# Supplementary Note: Side-Chain Substitutions in a Two-Helix Interface with a DUF86 Domain-Containing Protein

The target is a DUF86 domain-containing protein from Myceligenerans sp. TRM 65318; the binder is a 69-residue minibinder.

Target sequence: MTDIRQALTEKYGERTVTSLDDFLEHTGMAARLVAVGRDRFFADEFVMLAAEAVAIRLGESINRMDKNFLGDHGHLGLRPILSARHVIAHGYDIIDHEVLWDAYTNDLPPIASAVRRLLDVPEPESATAATLPTS

Starting binder sequence: SEEVKRLEELMKAVKEIIKILLALRKIVLKALFDAGASNEEADKVQDLFFEIFDILIEIYQEAKRRRDQ

Predicted starting complex, target first:
């Protein structure tokens, strides 16, 4: 079923593939957080705390990936996410709502889509019902 | 009170600088990958951004400590 996943596992290790799965899970959490709307995202302290936690988890998922994978697939844009996690981990009141809102609404969805295409995983909600053989 | 205002202005300025640099880092790393930079070259640039962020975080945290004294 997942020839791509087996090839990635053989080349970069299972930890990289499971980390990609974890990354996508956390992008889903980010999407749900912004789905509350900008007003609530900026006003609700618990939504902001959850958004910060998701950013840390996104960065940690990337940190577990094989370094050669990150280099070979630099077009995915995964490495820049580590900067947000780094700043939050060392001074979490520095990152403001605007930074996380912009990242989750503008930057993260194309990255998540690219990772889904790499893994041959359908888009959420709008995905076709059938899984098709790839390459 | 004047010292507190100065420290709060510095903290605000550092946060804005970090915001700009986070956006710029995305552009720089993408351009390097598009141009065929090696993994070693990309890692060096990423390390320099981390060093800049570490300095800015320290400036922020020191200002915060002084404000809170």

Every structure and every outcome described here is computed; none has been measured.

## Round 1: K15F/D54T

The starting design is the first baseline. On binder helix 1, Lys15 hydrogen-bonds to the backbone of target Asp93 and packs against Ile94. On helix 2, Asp54 hydrogen-bonds to target His86. K15F installs an aromatic ring, and D54T a small neutral side chain.

The double mutant is predicted to destabilize the complex, so the starting design remains the baseline. The model does not place either new side chain reliably. Both mutations remove a charged group that had a polar partner, which may contribute, but the pair cannot be separated here.

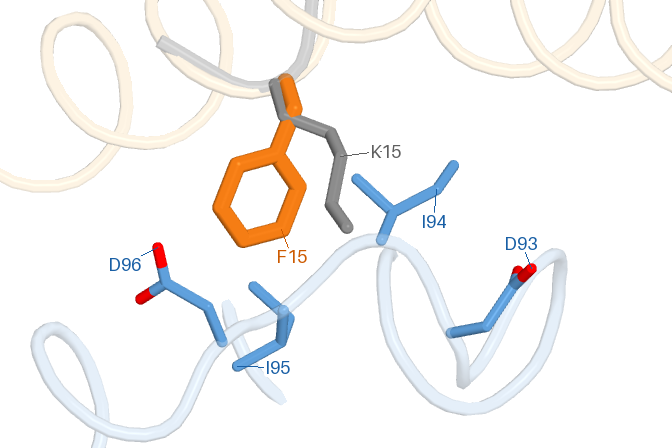
K15F, laid onto the earlier design's pose, near target Asp93, Ile94, Ile95 and Asp96; the old side chain is gray, the new one orange and the target residues blue. Here and below, any dashes link polar atoms that lie close in one sampled model; the discussion ignores those that don't recur across predictions.

## Round 2: K19H/L29Y

Both positions lie on helix 1. Lys19 packs against target Val99, and Leu29 against target Pro80. K19H brings in an imidazole, L29Y a phenol.

The modelled interaction gets stronger, and the double mutant becomes the baseline. His19 keeps Val99 and adds a hydrogen bond to the backbone of Ile94. Tyr29 keeps Pro80, reaches Gly77 and hydrogen-bonds to the backbone of Gly74. Each new side chain combines packing with polar contact, a plausible source of the gain, though the share owed to each is unknown.

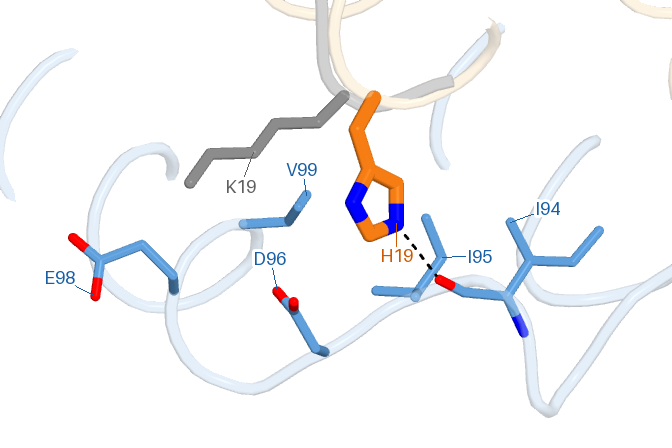
K19H beside target Ile94, Ile95, Asp96, Glu98 and Val99.

## Round 3: I18Y/F53Q/I57W

These three residues form a nonpolar patch. Ile18 packs against target Val87 and Ile94, Phe53 against Ser83 and Val87, and Ile57 against Val87 and His90. The mutations put large aromatics at 18 and 57 and a polar amide at 53.

The complex is predicted to be strongly destabilized, and the baseline is unchanged. None of the three new side chains settles into a trustworthy position. Added bulk at two sites and added polarity at the third may all disturb the patch, but the round does not show which matters most.

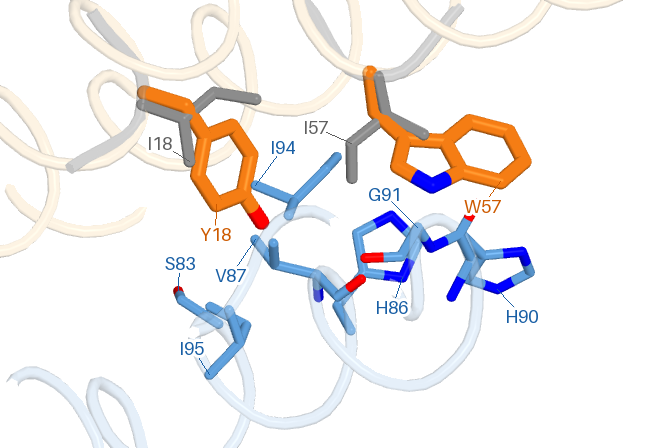
I18Y and I57W, laid onto the earlier design's pose, near target Ser83, His86, Val87, His90, Gly91, Ile94 and Ile95.

## Round 4: Y29L/F33Y/Q46E

Tyr29 hydrogen-bonds to the backbone of target Gly74 and packs on Gly77 and Pro80. Phe33, one turn further along helix 1, lies against Gly74 and His75. Gln46 on helix 2 packs on Arg79 and Pro80. Here Tyr29 reverts to leucine, Phe33 gains a hydroxyl and Gln46 becomes acidic.

The modelled interaction gets weaker, so the round 2 design stays in place. Leu29 retains only Pro80, Tyr33 has the same neighbors as Phe33, and Glu46 trades its packing for a hydrogen bond to Ser83. The lost polar contact at 29 is one candidate cause, not an isolated one.

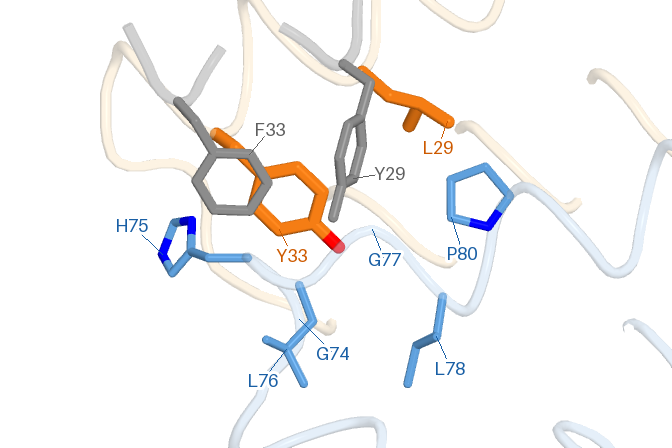
Y29L and F33Y near target Gly74, His75, Leu76, Gly77, Leu78 and Pro80.

## Round 5: R25E

Arg25, on helix 1, packs on target Pro80 and hydrogen-bonds to its backbone. R25E reverses the charge with a shorter side chain.

This single mutation is predicted to stabilize the complex by a large margin, and it joins the baseline. Glu25 hydrogen-bonds to Ser83 instead, while Gln46 gains hydrogen bonds to both the side chain and the backbone of Arg79. Some packing by Leu22 and Lys26 disappears. An acidic group may simply suit this polar spot better than a basic one, though the contacts alone do not account for the size of the gain.

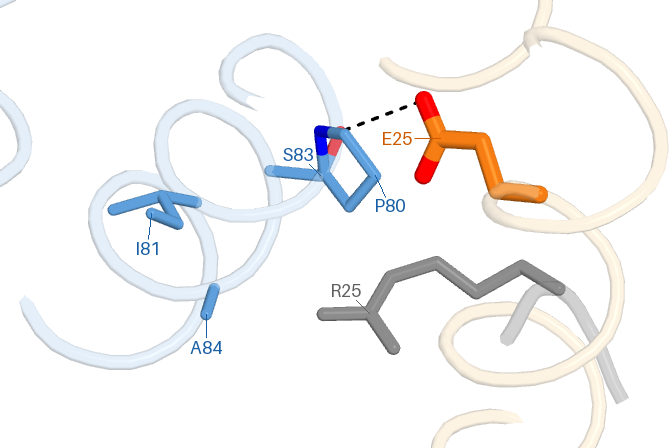
R25E near target Pro80, Ile81, Ser83 and Ala84.

## Round 6: F33Y

Phe33 still packs on target Gly74 and His75. F33Y, seen earlier only in company, is now tested alone and adds just a hydroxyl.

The prediction is essentially level, and Phe33 is retained. Tyr33 touches the same two residues. The ring is preserved and the hydroxyl finds no partner, which fits the lack of change.

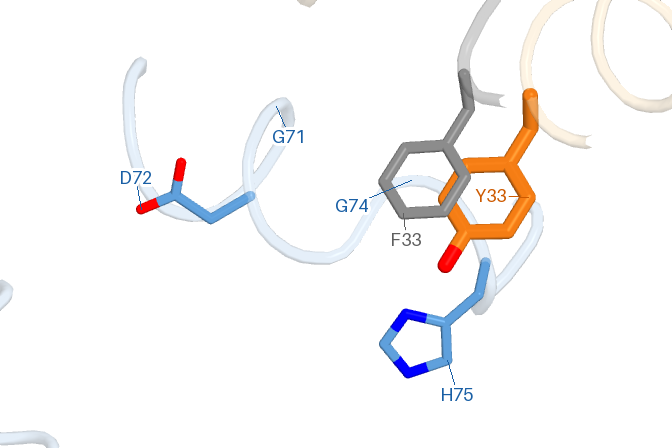
F33Y near target Gly71, Asp72, Gly74 and His75.

## Round 7: F33Y/Q46E/F50D

Phe33 packs on Gly74 and His75. Gln46 hydrogen-bonds to Arg79 and Ser83 and packs on Arg79. Phe50, on helix 2, covers target Leu82, Ser83 and His86. The mutations add a hydroxyl at 33 and acids at 46 and 50.

The triple mutant is predicted to destabilize the complex, leaving the baseline as it was. Yet Tyr33 now hydrogen-bonds to Arg79, and Glu46 forms salt bridges with Lys67 and Arg79. Asp50, by contrast, makes only marginal contact with Ser83 and His86, and Asn39 loses a hydrogen bond to the backbone of Gly71. The new charge pairs evidently do not compensate, but which mutation carries the cost is unresolved.

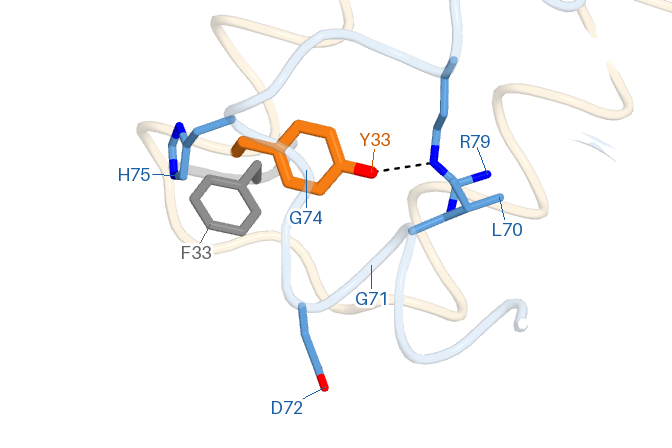
F33Y near target Leu70, Gly71, Asp72, Gly74, His75 and Arg79.

## Round 8: F33E/F50N

The same two phenylalanines change again: Phe33, against Gly74 and His75, becomes acidic, and Phe50, against Leu82, Ser83 and His86, becomes a small amide.

No meaningful difference is predicted, and neither mutation is kept. Glu33 holds its neighbors and hydrogen-bonds to the backbone of His75. Asn50 keeps only His86, and Asn39 again loses Gly71. Gains and losses may cancel, or both sites may be tolerant; the pair cannot distinguish these.

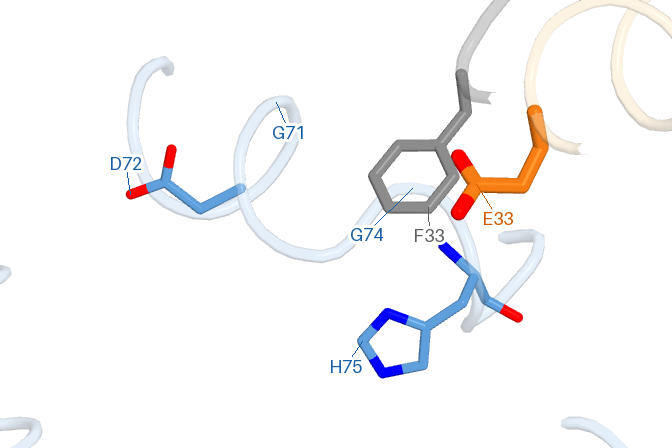
F33E near target Gly71, Asp72, Gly74 and His75.

## Round 9: L22V/Y29R/D54Q

Leu22 on helix 1 packs on target Ser83, Tyr29 now lies on Arg79 and Pro80, and Asp54 hydrogen-bonds to His86. The mutations shorten Leu22, replace the ring at 29 with a positive charge and neutralize Asp54.

The modelled interaction becomes far weaker, and the baseline stands. None of the new side chains has a dependable placement. Arg29 would bring a positive charge toward Arg79, an unfavorable pairing, but the other two mutations may be equally responsible.

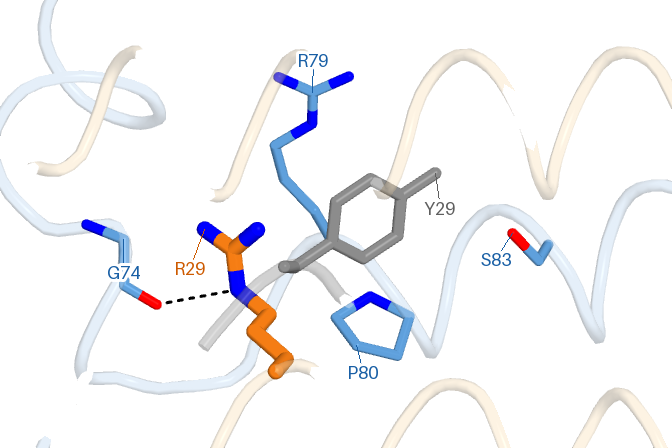
Y29R near target Gly74, Arg79, Pro80 and Ser83.

## Round 10: L22Y/F50L

Leu22 packs on Ser83; Phe50 packs on Leu82, Ser83 and His86. L22Y enlarges the first side chain, and F50L trims the second.

A large predicted destabilization follows, so both original residues stay. Tyr22 actually touches more of the target, reaching Pro80, Ser83 and Ala84, while Leu50 keeps Ser83 and His86. More contact is therefore not enough. Bulk at 22 may be poorly accommodated, though the mutations were made together.

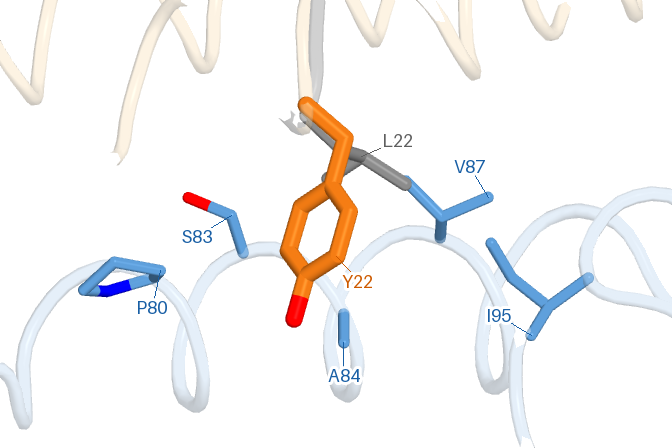
L22Y near target Pro80, Ser83, Ala84, Val87 and Ile95.

## Round 11: F50N

F50N is tested alone, replacing the ring that packs on Leu82, Ser83 and His86 with a short polar side chain.

The modelled interaction holds steady, and Phe50 remains in the baseline. Asn50 keeps only His86. The lost packing apparently carries little weight in the prediction, perhaps because a polar side chain is also acceptable there.

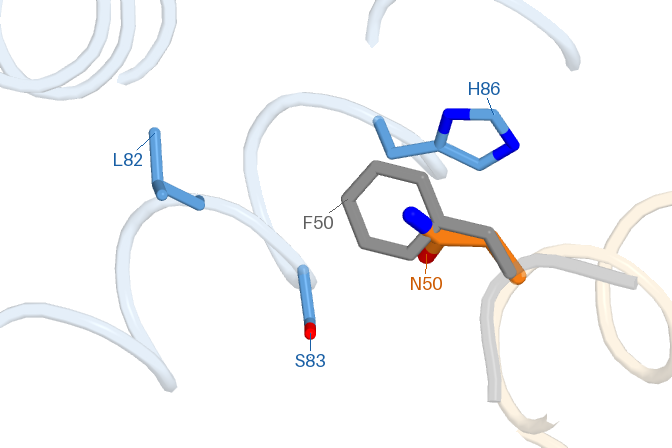
F50N near target Leu82, Ser83 and His86.

## Round 12: A42W/I57Q

On helix 2, Ala42 packs lightly on target Arg79, and Ile57 packs on His90 and Ile94. A42W adds a large ring system; I57Q replaces a greasy side chain with an amide.

The pair is predicted to destabilize the complex severely, and the baseline does not move. Trp42 reaches Gly74 as well as Arg79, but Gln46 loses its hydrogen bond to the Arg79 side chain. Gln57 hydrogen-bonds to the backbone of Val87 and packs on Val87 and Ile94. Polarity within the nonpolar patch and bulk at 42 are both reasonable suspects.

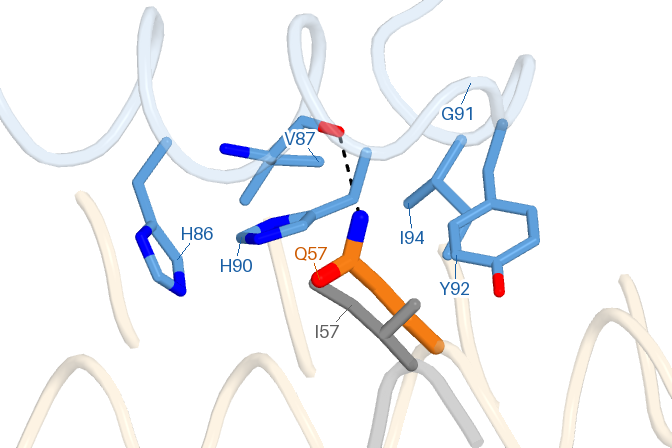
I57Q near target His86, Val87, His90, Gly91, Tyr92 and Ile94.

## Round 13: L22W/A42I/F50E

Leu22 packs on Ser83, Ala42 on Arg79, and Phe50 on Leu82, Ser83 and His86. The first two residues grow, and the third becomes acidic.

The modelled interaction weakens, and all three mutations are dropped. Trp22 hydrogen-bonds to the backbone of Pro80 and packs on Ala84, Val99 and Ala103, but leaves Ser83. Ile42 still packs on Arg79, and Glu50 hardly meets His86. Asn39 and Gln46 each lose a backbone-directed hydrogen bond. Extra bulk at 22 may again be disruptive, without proof from this combination.

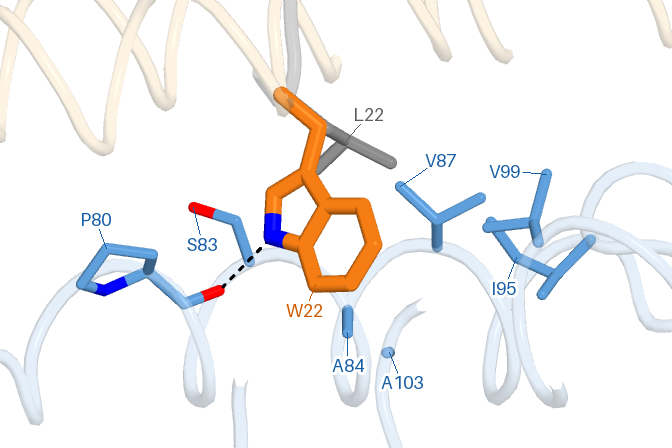
L22W near target Pro80, Ser83, Ala84, Val87, Ile95, Val99 and Ala103.

## Round 14: E16K/F33Y/F53Y

Glu16 on helix 1 has no lasting target contact. Phe33 packs on Gly74 and His75, and Phe53 on Val87. E16K reverses a charge; the other two mutations add hydroxyls to existing rings.

The triple mutant is predicted to stabilize the complex and becomes the baseline. Lys16 still touches nothing consistently, and Tyr53 stays on Val87. Tyr33 packs on Gly74 and Arg79 and hydrogen-bonds to Arg79, while the backbone of Asn39 also hydrogen-bonds to Arg79. The added polar contacts may help, but F33Y alone was neutral, so the source of the gain remains open.

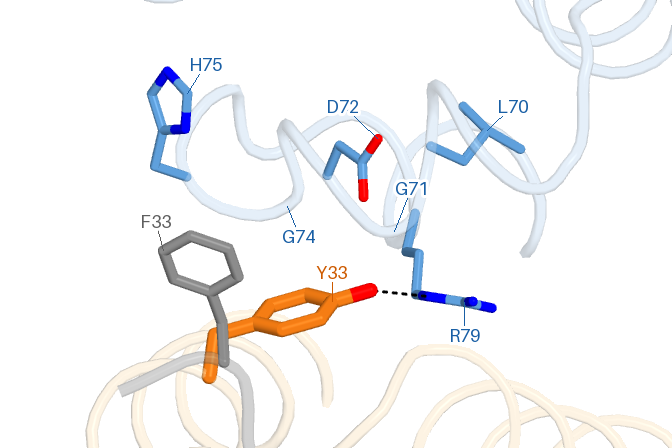
F33Y near target Leu70, Gly71, Asp72, Gly74, His75 and Arg79.

## Round 15: Y29N

Tyr29 packs on target Arg79 and Pro80. Y29N swaps the ring for a short amide.

The modelled interaction gets weaker, and Tyr29 is kept. Asn29 hydrogen-bonds to the backbone of Gly74 and still touches Pro80, but no longer covers Arg79; Tyr33 also loses its contacts with Arg79. The result suggests that the broad aromatic surface is worth more here than a small polar group.

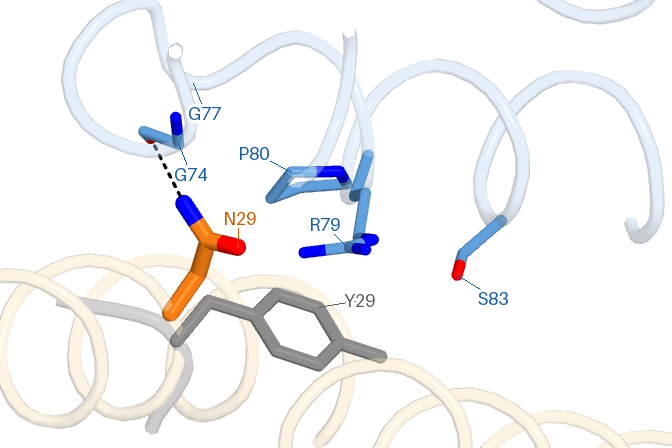
Y29N near target Gly74, Gly77, Arg79, Pro80 and Ser83.

## Round 16: D54H

Asp54 hydrogen-bonds to target His86. D54H replaces the acid with an imidazole.

The mutation is predicted to destabilize the complex, so Asp54 stays. His54 makes no lasting contact with the target, and Asn39 loses hydrogen bonds to Gly71 and Arg79. An acidic side chain is a natural partner for histidine; a second histidine is probably a poorer one.

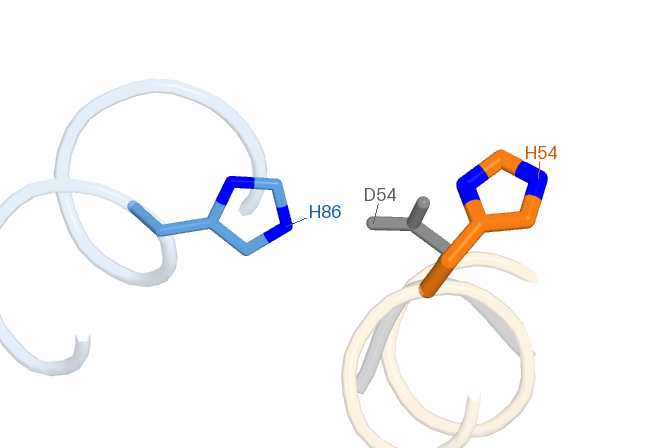
D54H near target His86.

## Round 17: E25K/Y60H

Glu25 hydrogen-bonds to Ser83. Tyr60, on helix 2, hydrogen-bonds to target Asp93 and packs on Ile94. E25K restores a positive charge, and Y60H substitutes a smaller ring.

The modelled interaction becomes much weaker, and the baseline is retained. Lys25 packs on Pro80 and Ser83 without the hydrogen bond, and His60 keeps only Ile94. The charge reversal at 25 is a likely contributor, given the large gain from R25E, but Y60H may add to the loss.

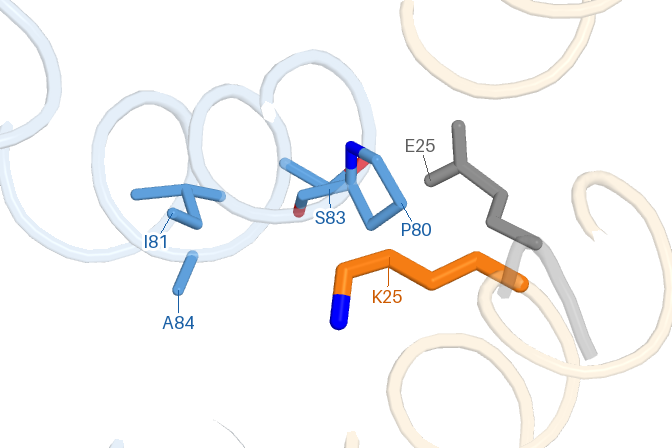
E25K near target Pro80, Ile81, Ser83 and Ala84.

## Round 18: K64L

Lys64, near the end of helix 2, forms a salt bridge with target Asp93. K64L removes the charge.

The prediction barely shifts, and Lys64 is retained. Leu64 has no lasting target contact, and Tyr60 loses its hydrogen bond to Asp93. The contacts suggest a loss that the outcome does not show; this salt bridge may contribute little.

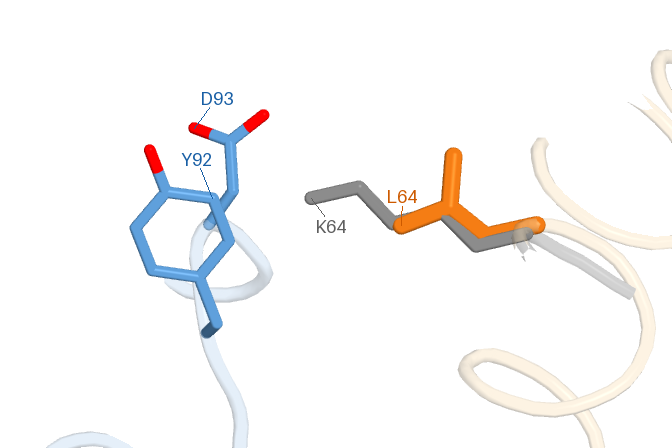
K64L near target Tyr92 and Asp93.

## The final design

The round 14 design is the overall best, predicted to be far stronger than the start. It carries E16K, K19H, R25E, L29Y, F33Y and F53Y.

Final binder sequence: SEEVKRLEELMKAVKKIIHILLALEKIVYKALYDAGASNEEADKVQDLFFEIYDILIEIYQEAKRRRDQ

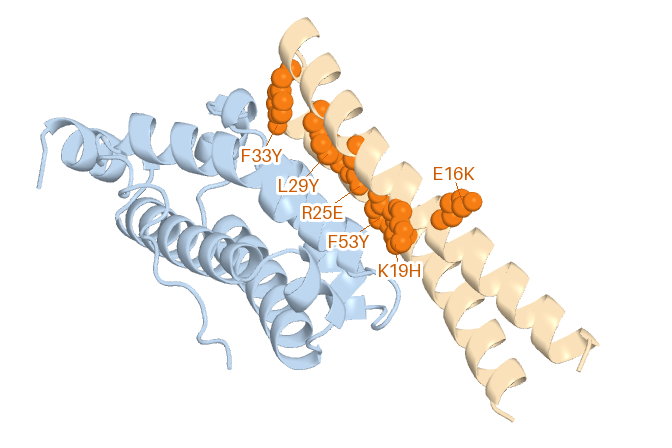
The whole final complex, with the target pale blue, the binder pale orange and the side chains that differ from the start as orange spheres.

## What this target wants from a binder

The predictions most clearly favor an acidic residue at 25, near target Ser83 and Pro80. R25E alone gives a large gain, and the return to positive charge accompanies a large loss. At 29 they favor tyrosine over Arg79 and Pro80: asparagine alone is worse, and leucine and arginine appear only in weaker combinations. At 54 they favor aspartate facing His86; histidine alone is worse, and threonine and glutamine fare no better in company.

The nonpolar patch around Val87, His90 and Ile94 seems to prefer isoleucine at 18 and 57, and an aromatic residue at 53. Leucine at 22 looks well sized, since smaller and larger replacements all sit in weaker designs. Large side chains at 42 also deserve caution. These lessons come from combined mutations and are correspondingly less certain.

Other positions leave more freedom. Phenylalanine and tyrosine are interchangeable at 33 when tested alone, asparagine is tolerated at 50, and the salt bridge from 64 to Asp93 appears dispensable. Histidine at 19 is favored only as part of a pair. Above all, a new contact is not a gain in itself: several weaker designs touch more of the target or add salt bridges. The predictions reward side chains whose charge, size and polarity suit their immediate surroundings.